Student: A phenylalanine sits among methionines at this site on a sterol carrier family protein from Rhodobacterales. How does a nanobody engage it?

Target: MSDVMAEAEAALKAKLADADIGGTVKFDIEGEGAIMVDDGGVRQGDDAADVTLKADADTFREILDGSLNPTAAFMGGKLTVDGDMGLAMKLASELG

Starting nanobody: ELQLVESGGGLVQAGGSLTVSCAASGSNFTIIWMGWSRQAPGKERELVAEITSDGTINYADTVKGRFTISRDNAKNTLYLQMNSLKPEDTAMYYCAAMAKGSSSENWEPYWGQGTQVTVSG

Predicted complex (target, then binder):
Amino acid sequence: MSDVMAEAEAALKAKLADADIGGTVKFDIEGEGAIMVDDGGVRQGDDAADVTLKADADTFREILDGSLNPTAAFMGGKLTVDGDMGLAMKLASELG
Amino acid sequence: ELQLVESGGGLVQAGGSLTVSCAASGSNFTIIWMGWSRQAPGKERELVAEITSDGTINYADTVKGRFTISRDNAKNTLYLQMNSLKPEDTAMYYCAAMAKGSSSENWEPYWGQGTQVTVSG
């Protein structure tokens, strides 16, 4: 539980260190909490965002470790996207 | 409701070519992504080609150089031109889209019913 949030935050920081996001993305990890990503960095928080990505912890872990393509997760119903999908897609390309 | 209808599947000899089409119909939708997935019997569905609304295109390694995805925005039609076909390309080919209704806050996946491509020889 607490390790999930720390692990996700660390993975996102590592993958997005030099990324130019161009907006605010929220990772809503079901049953755990939320992580905010913008050009200022990665932090835990549950604020307003340009796009919200929602999935369970296992799905996000698979996306972040490269074993699950984010597009496949969305098309298979494991990932919900609310808001700016273009921003979500740009972020997904940085994670992949 | 956005509907995706595939056509153009059939039986083709190994080494041959075939183009499948996907007509997208519906009103008041924004489509940001379209793609082709395939599923052979007993296998999981595999994304083989995709195109975003800004024109970015990607292919699976197994089809790169042989398949070409394109989109005709005037006809709301997605195409997959398949050349140098192999028996392992035999599958049901599904059109897919990511779209949002004008009054909706969420993006949704959409799938067609599929068109069968069978490569003999």

Tutor: Every structure and change in binding here is computed, not measured. With each chain numbered sequentially, that phenylalanine is the target's Phe74. It shares a helical surface with Thr71, Met75, Met85, Gly86 and Met89, beside a strand running from Thr80 to Asp82 and a loop at Gly83. The nanobody meets this site with all three CDR loops and framework Trp111.

Student: In CDR1, Ile32 rests against the target's Met85 and Met89. What does I32Y do?

Tutor: It comes out ahead in the prediction and becomes the current lead. Tyrosine keeps both contacts and adds target Gly86, whose lack of a side chain probably leaves room for the ring.

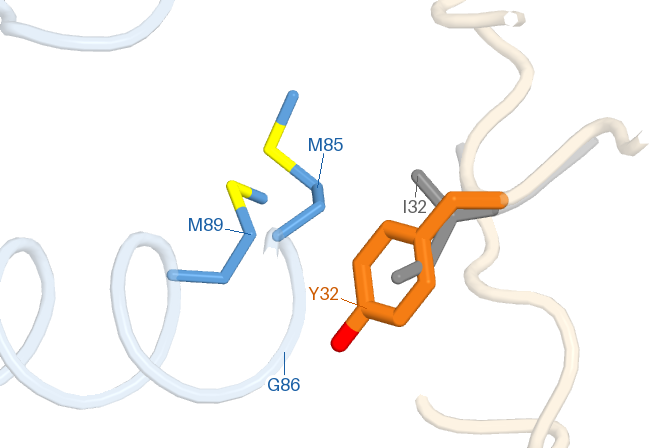
I32Y, with the old side chain gray, the new one orange, and target Met85, Gly86 and Met89 blue. These views use one predicted model apiece and draw its polar contacts as dashes; some don't hold up in repeat predictions, and the text doesn't count them.

Student: Asn106 in CDR3 only grazes target Val81 and Asp82. What about N106I?

Tutor: This design is expected to be a stronger binder and takes over as the current lead. Ile106 settles against Asp82, perhaps because its branched side chain favors an extended backbone beside the target's strand.

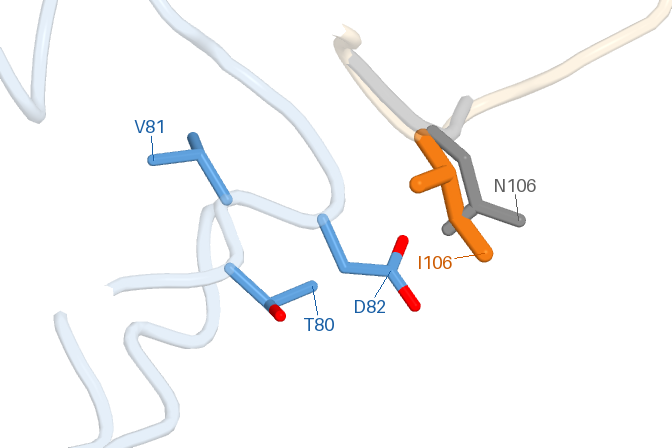
N106I beside target Thr80, Val81 and Asp82.

Student: Its neighbor Glu105 makes a backbone-to-backbone hydrogen bond with target Gly83. And E105Q?

Tutor: It comes out level in the prediction, so glutamate stays. The bond persists, as suits a contact that involves no side chain.

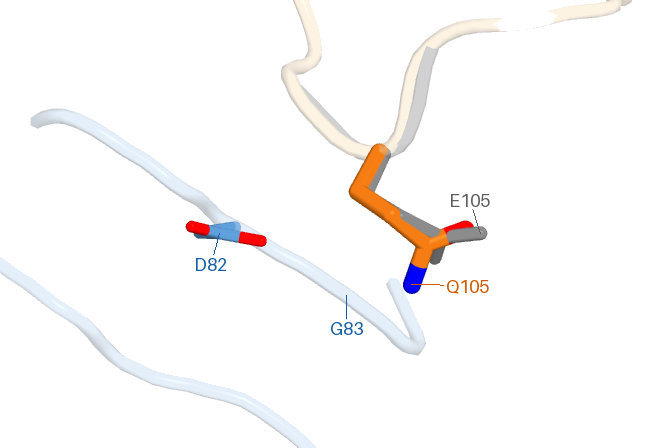
E105Q near target Asp82 and Gly83.

Student: CDR3's Trp107 lies against target Phe74, Val81 and Met85 and hydrogen-bonds to the backbones of Val81 and Gly83. What about Y32I+W107P, which also removes the tyrosine over Gly86?

Tutor: The pair is predicted to be severely damaging, and no reliable bound arrangement emerges. Proline lacks both the aromatic ring and a backbone NH, a plausible cause, though the mutations aren't separated here.

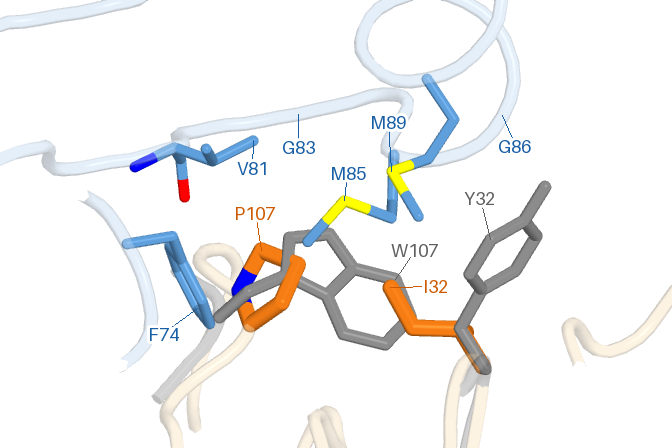
Y32I+W107P overlaid on the current lead's pose, with target Phe74, Val81, Gly83, Met85, Gly86 and Met89.

Student: The binder's Tyr32 covers target Met85, Gly86 and Met89. How does Y32W fare?

Tutor: It comes out behind in the prediction. Tryptophan touches the same residues, so the contacts don't explain the loss.

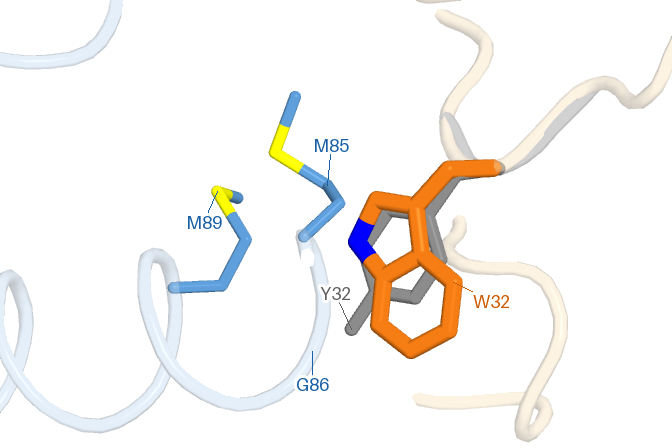
Y32W against target Met85, Gly86 and Met89.

Student: E105K+W107L changes both binder residues that bond to target Gly83. What happens?

Tutor: A much weaker binder is expected, and its placement is uncertain. Leucine may be a poor substitute for tryptophan's broad ring and hydrogen-bond donor, but the charge reversal could also contribute.

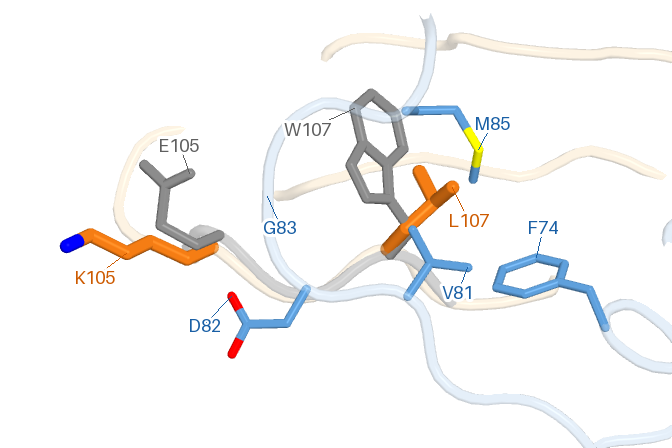
E105K+W107L overlaid on the current lead's pose, with target Phe74, Val81, Asp82, Gly83 and Met85.

Student: CDR3's Ala97 just brushes target Met75, while Trp107 leans on target Phe74 and Met85. What of A97F+W107Y?

Tutor: It falls far behind in the prediction, with no dependable complex to inspect. Phenylalanine might crowd the base of the loop, tyrosine might underfill tryptophan's place, or both.

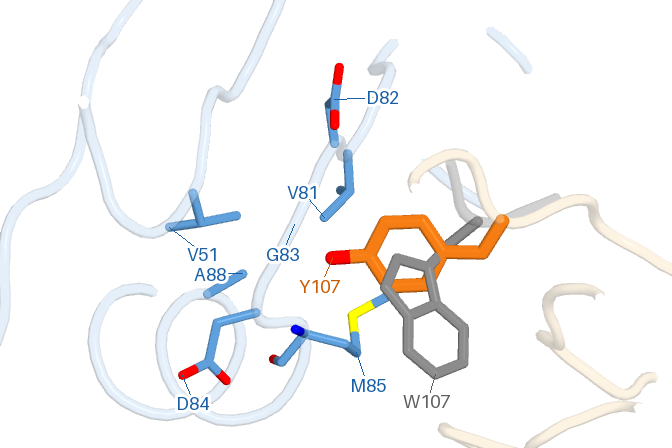
W107Y overlaid on the current lead's pose, with target Val51, Val81, Asp82, Gly83, Asp84, Met85 and Ala88.

Student: CDR1's Trp33 presses on target Thr71 and Met75, and CDR3's Tyr110 skims that methionine. And W33N+Y110L?

Tutor: These mutations are predicted to be very damaging, leaving the binding position unresolved. Losing tryptophan's broad contact seems the likelier cause, but neither mutation is isolated.

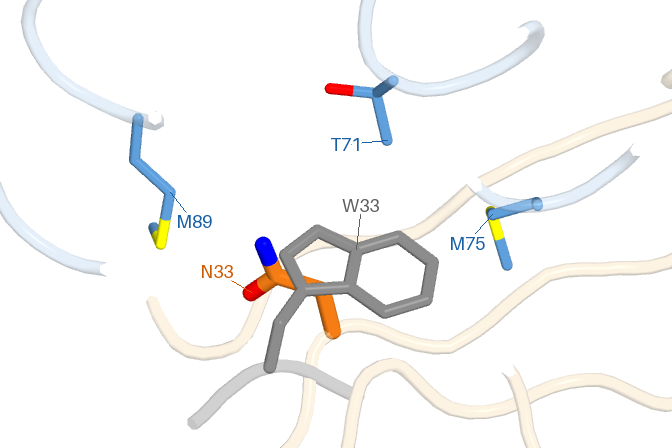
W33N with target Thr71, Met75 and Met89.

Student: The binder's Glu108 and Tyr110 only lightly touch target Phe74 and Met75, respectively. What about E108D+Y110L?

Tutor: This design is expected to be a weaker binder. Both contacts remain marginal and offer no explanation, though the shape of CDR3 might be affected.

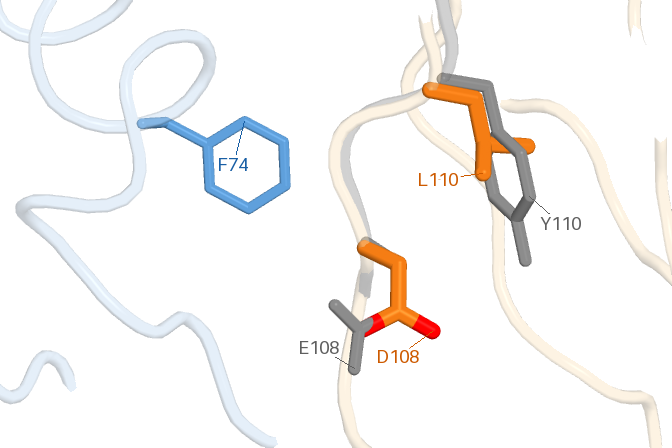
E108D+Y110L near target Phe74.

Student: Between them, Pro109 nestles against target Phe74 and Met75. How does P109M do?

Tutor: It comes out far behind in the prediction. Methionine reaches the same pair, but the binder's Trp33 and Met98 lose target Thr71, and Met98 also loses target Met85. Compact, rigid proline probably lets the surrounding residues sit close to the target.

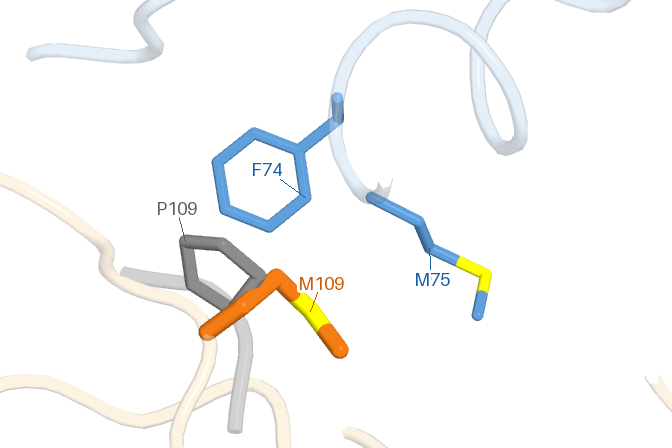
P109M against target Phe74 and Met75.

Student: Glu50 in CDR2 has no lasting contact with the target. What does E50T do?

Tutor: It is predicted to be damaging. Threonine makes no consistent contact either, so the contacts leave this unexplained.

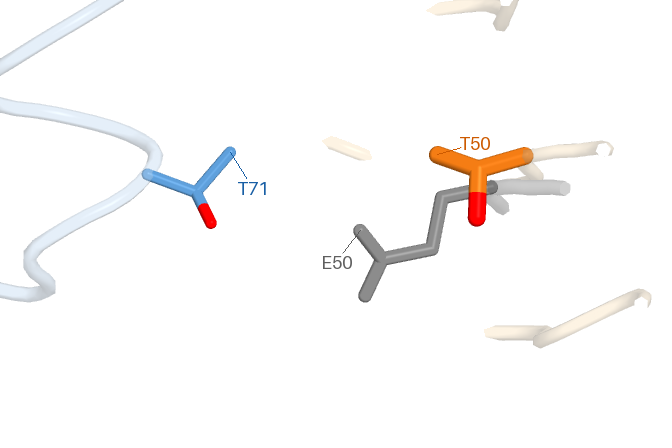
E50T with target Thr71.

Student: Back at the binder's Tyr32, over target Met85, Gly86 and Met89, what about Y32V?

Tutor: It is predicted to be tolerated, without displacing the current lead. Valine keeps both methionines, although it gives up Gly86 and the binder's Met98 loses Met85. A small hydrophobic side chain apparently can suffice here.

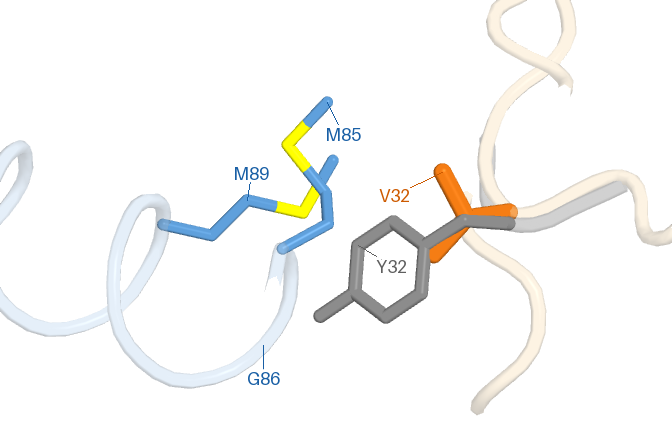
Y32V with target Met85, Gly86 and Met89.

Student: The binder's Glu105 holds target Gly83 through its backbone. And E105S?

Tutor: Predicted binding is about unchanged, so the current lead stands. Serine keeps that bond and adds one to target Asp82, which may merely replace bonds to water.

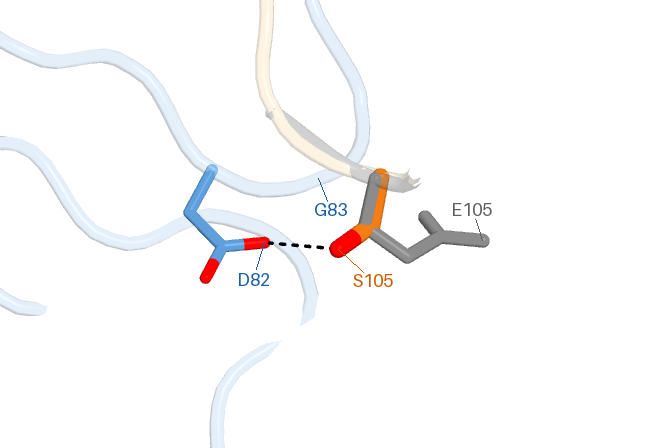
E105S beside target Asp82 and Gly83.

Student: What about E50D, shortening the CDR2 glutamate that has no regular target partner?

Tutor: It comes out even in the prediction and isn't carried forward. Aspartate also lacks a stable target contact. Since threonine falls behind, the negative charge may be what matters.

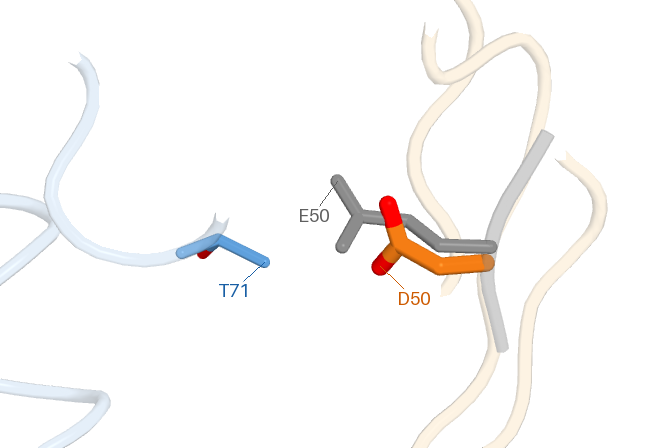
E50D with target Thr71.

Student: And W107Y alone, where the binder's tryptophan engages target Phe74, Val81, Gly83 and Met85?

Tutor: A far weaker binder is expected. Tyrosine retains Phe74, Met85 and the backbone bond to Val81, but loses the packing against Val81 and the bond to Gly83. Tryptophan's larger ring system and its NH probably supply both.

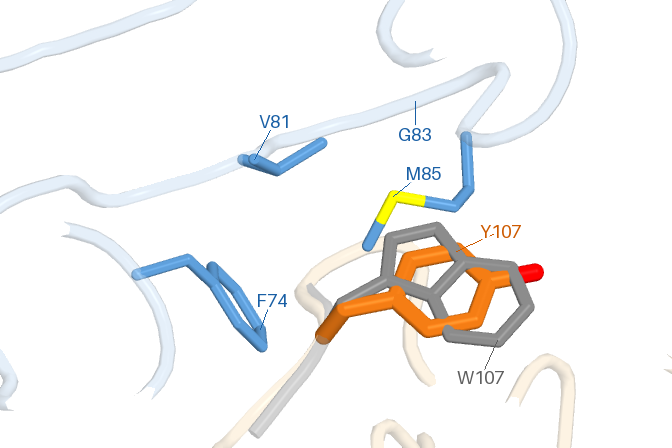
W107Y among target Phe74, Val81, Gly83 and Met85.

Student: Y32I+E105T alters the binder's ring over target Met85, Gly86 and Met89, and its residue bonded to target Gly83. What results?

Tutor: The pair is predicted to be advantageous and gives the new current lead. Ile32 touches both methionines, while Thr105 keeps the Gly83 bond and adds one to target Asp82. Serine makes that bond without benefit, so threonine's branching may steady the backbone, though neither mutation can take the credit alone.

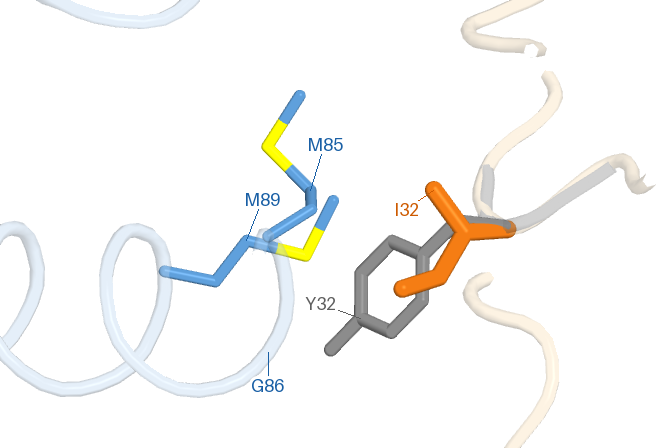
Y32I with target Met85, Gly86 and Met89.

Student: In this lead, Trp107 still engages target Phe74, Val81, Gly83 and Met85. How does W107Y fare here?

Tutor: It comes out behind in the prediction, though less sharply than before. Again the Val81 packing and Gly83 bond disappear, suggesting that an aromatic ring alone is not enough.

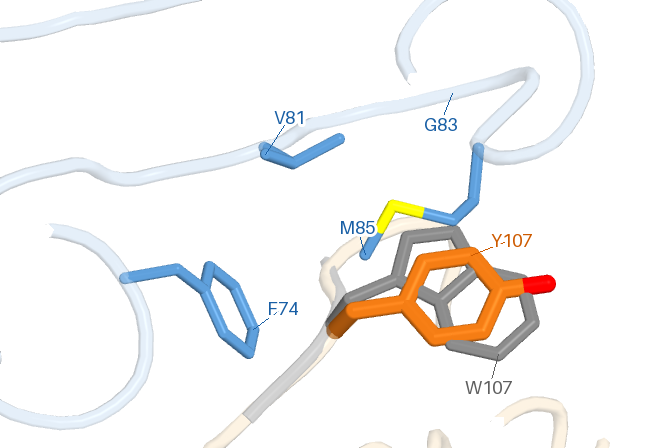
W107Y with target Phe74, Val81, Gly83 and Met85.

Student: Which design ranks best overall?

Tutor: The one carrying E105T+N106I, with position 32 back at its starting isoleucine. It is expected to be a much stronger binder than the start, and its modelled interface is confident.

Final nanobody: ELQLVESGGGLVQAGGSLTVSCAASGSNFTIIWMGWSRQAPGKERELVAEITSDGTINYADTVKGRFTISRDNAKNTLYLQMNSLKPEDTAMYYCAAMAKGSSSTIWEPYWGQGTQVTVSG

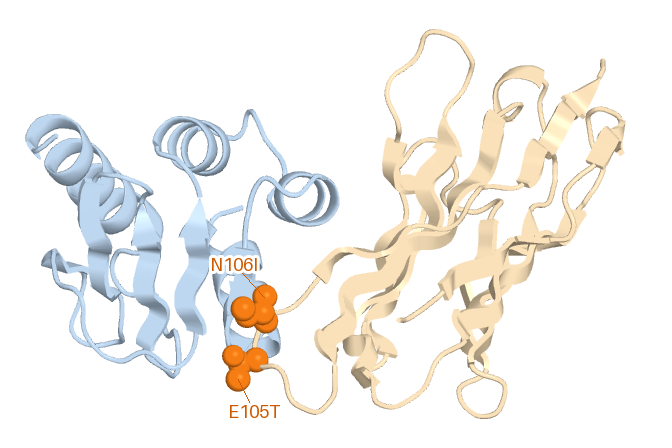
The final complex, with the target pale blue, the binder pale orange, and the side chains changed by E105T+N106I as orange spheres.

Student: So what does this target want from a binder?

Tutor: The predictions favor a CDR3 that bonds to the target's backbone at Val81 and Gly83 while covering the hydrophobic surface beside it. Tryptophan at binder position 107 does both jobs. Just before it, the branched Thr105 and Ile106 meet target Asp82, one by hydrogen bonding and the other by packing, and compact Pro109 suits target Phe74 and Met75.

The binder's Trp33, Met98 and Trp111 also surround that methionine, although none is varied alone. Binder position 32 accepts isoleucine, valine or tyrosine over target Met85 and Met89, with tyrosine ahead of isoleucine when that is the only difference. Position 50 appears to prefer an acid.

The predictions argue against replacing the binder's Trp107, or placing methionine at 109, tryptophan at 32 or threonine at 50. They also disfavor W33N+Y110L and E108D+Y110L, where the blame cannot be divided.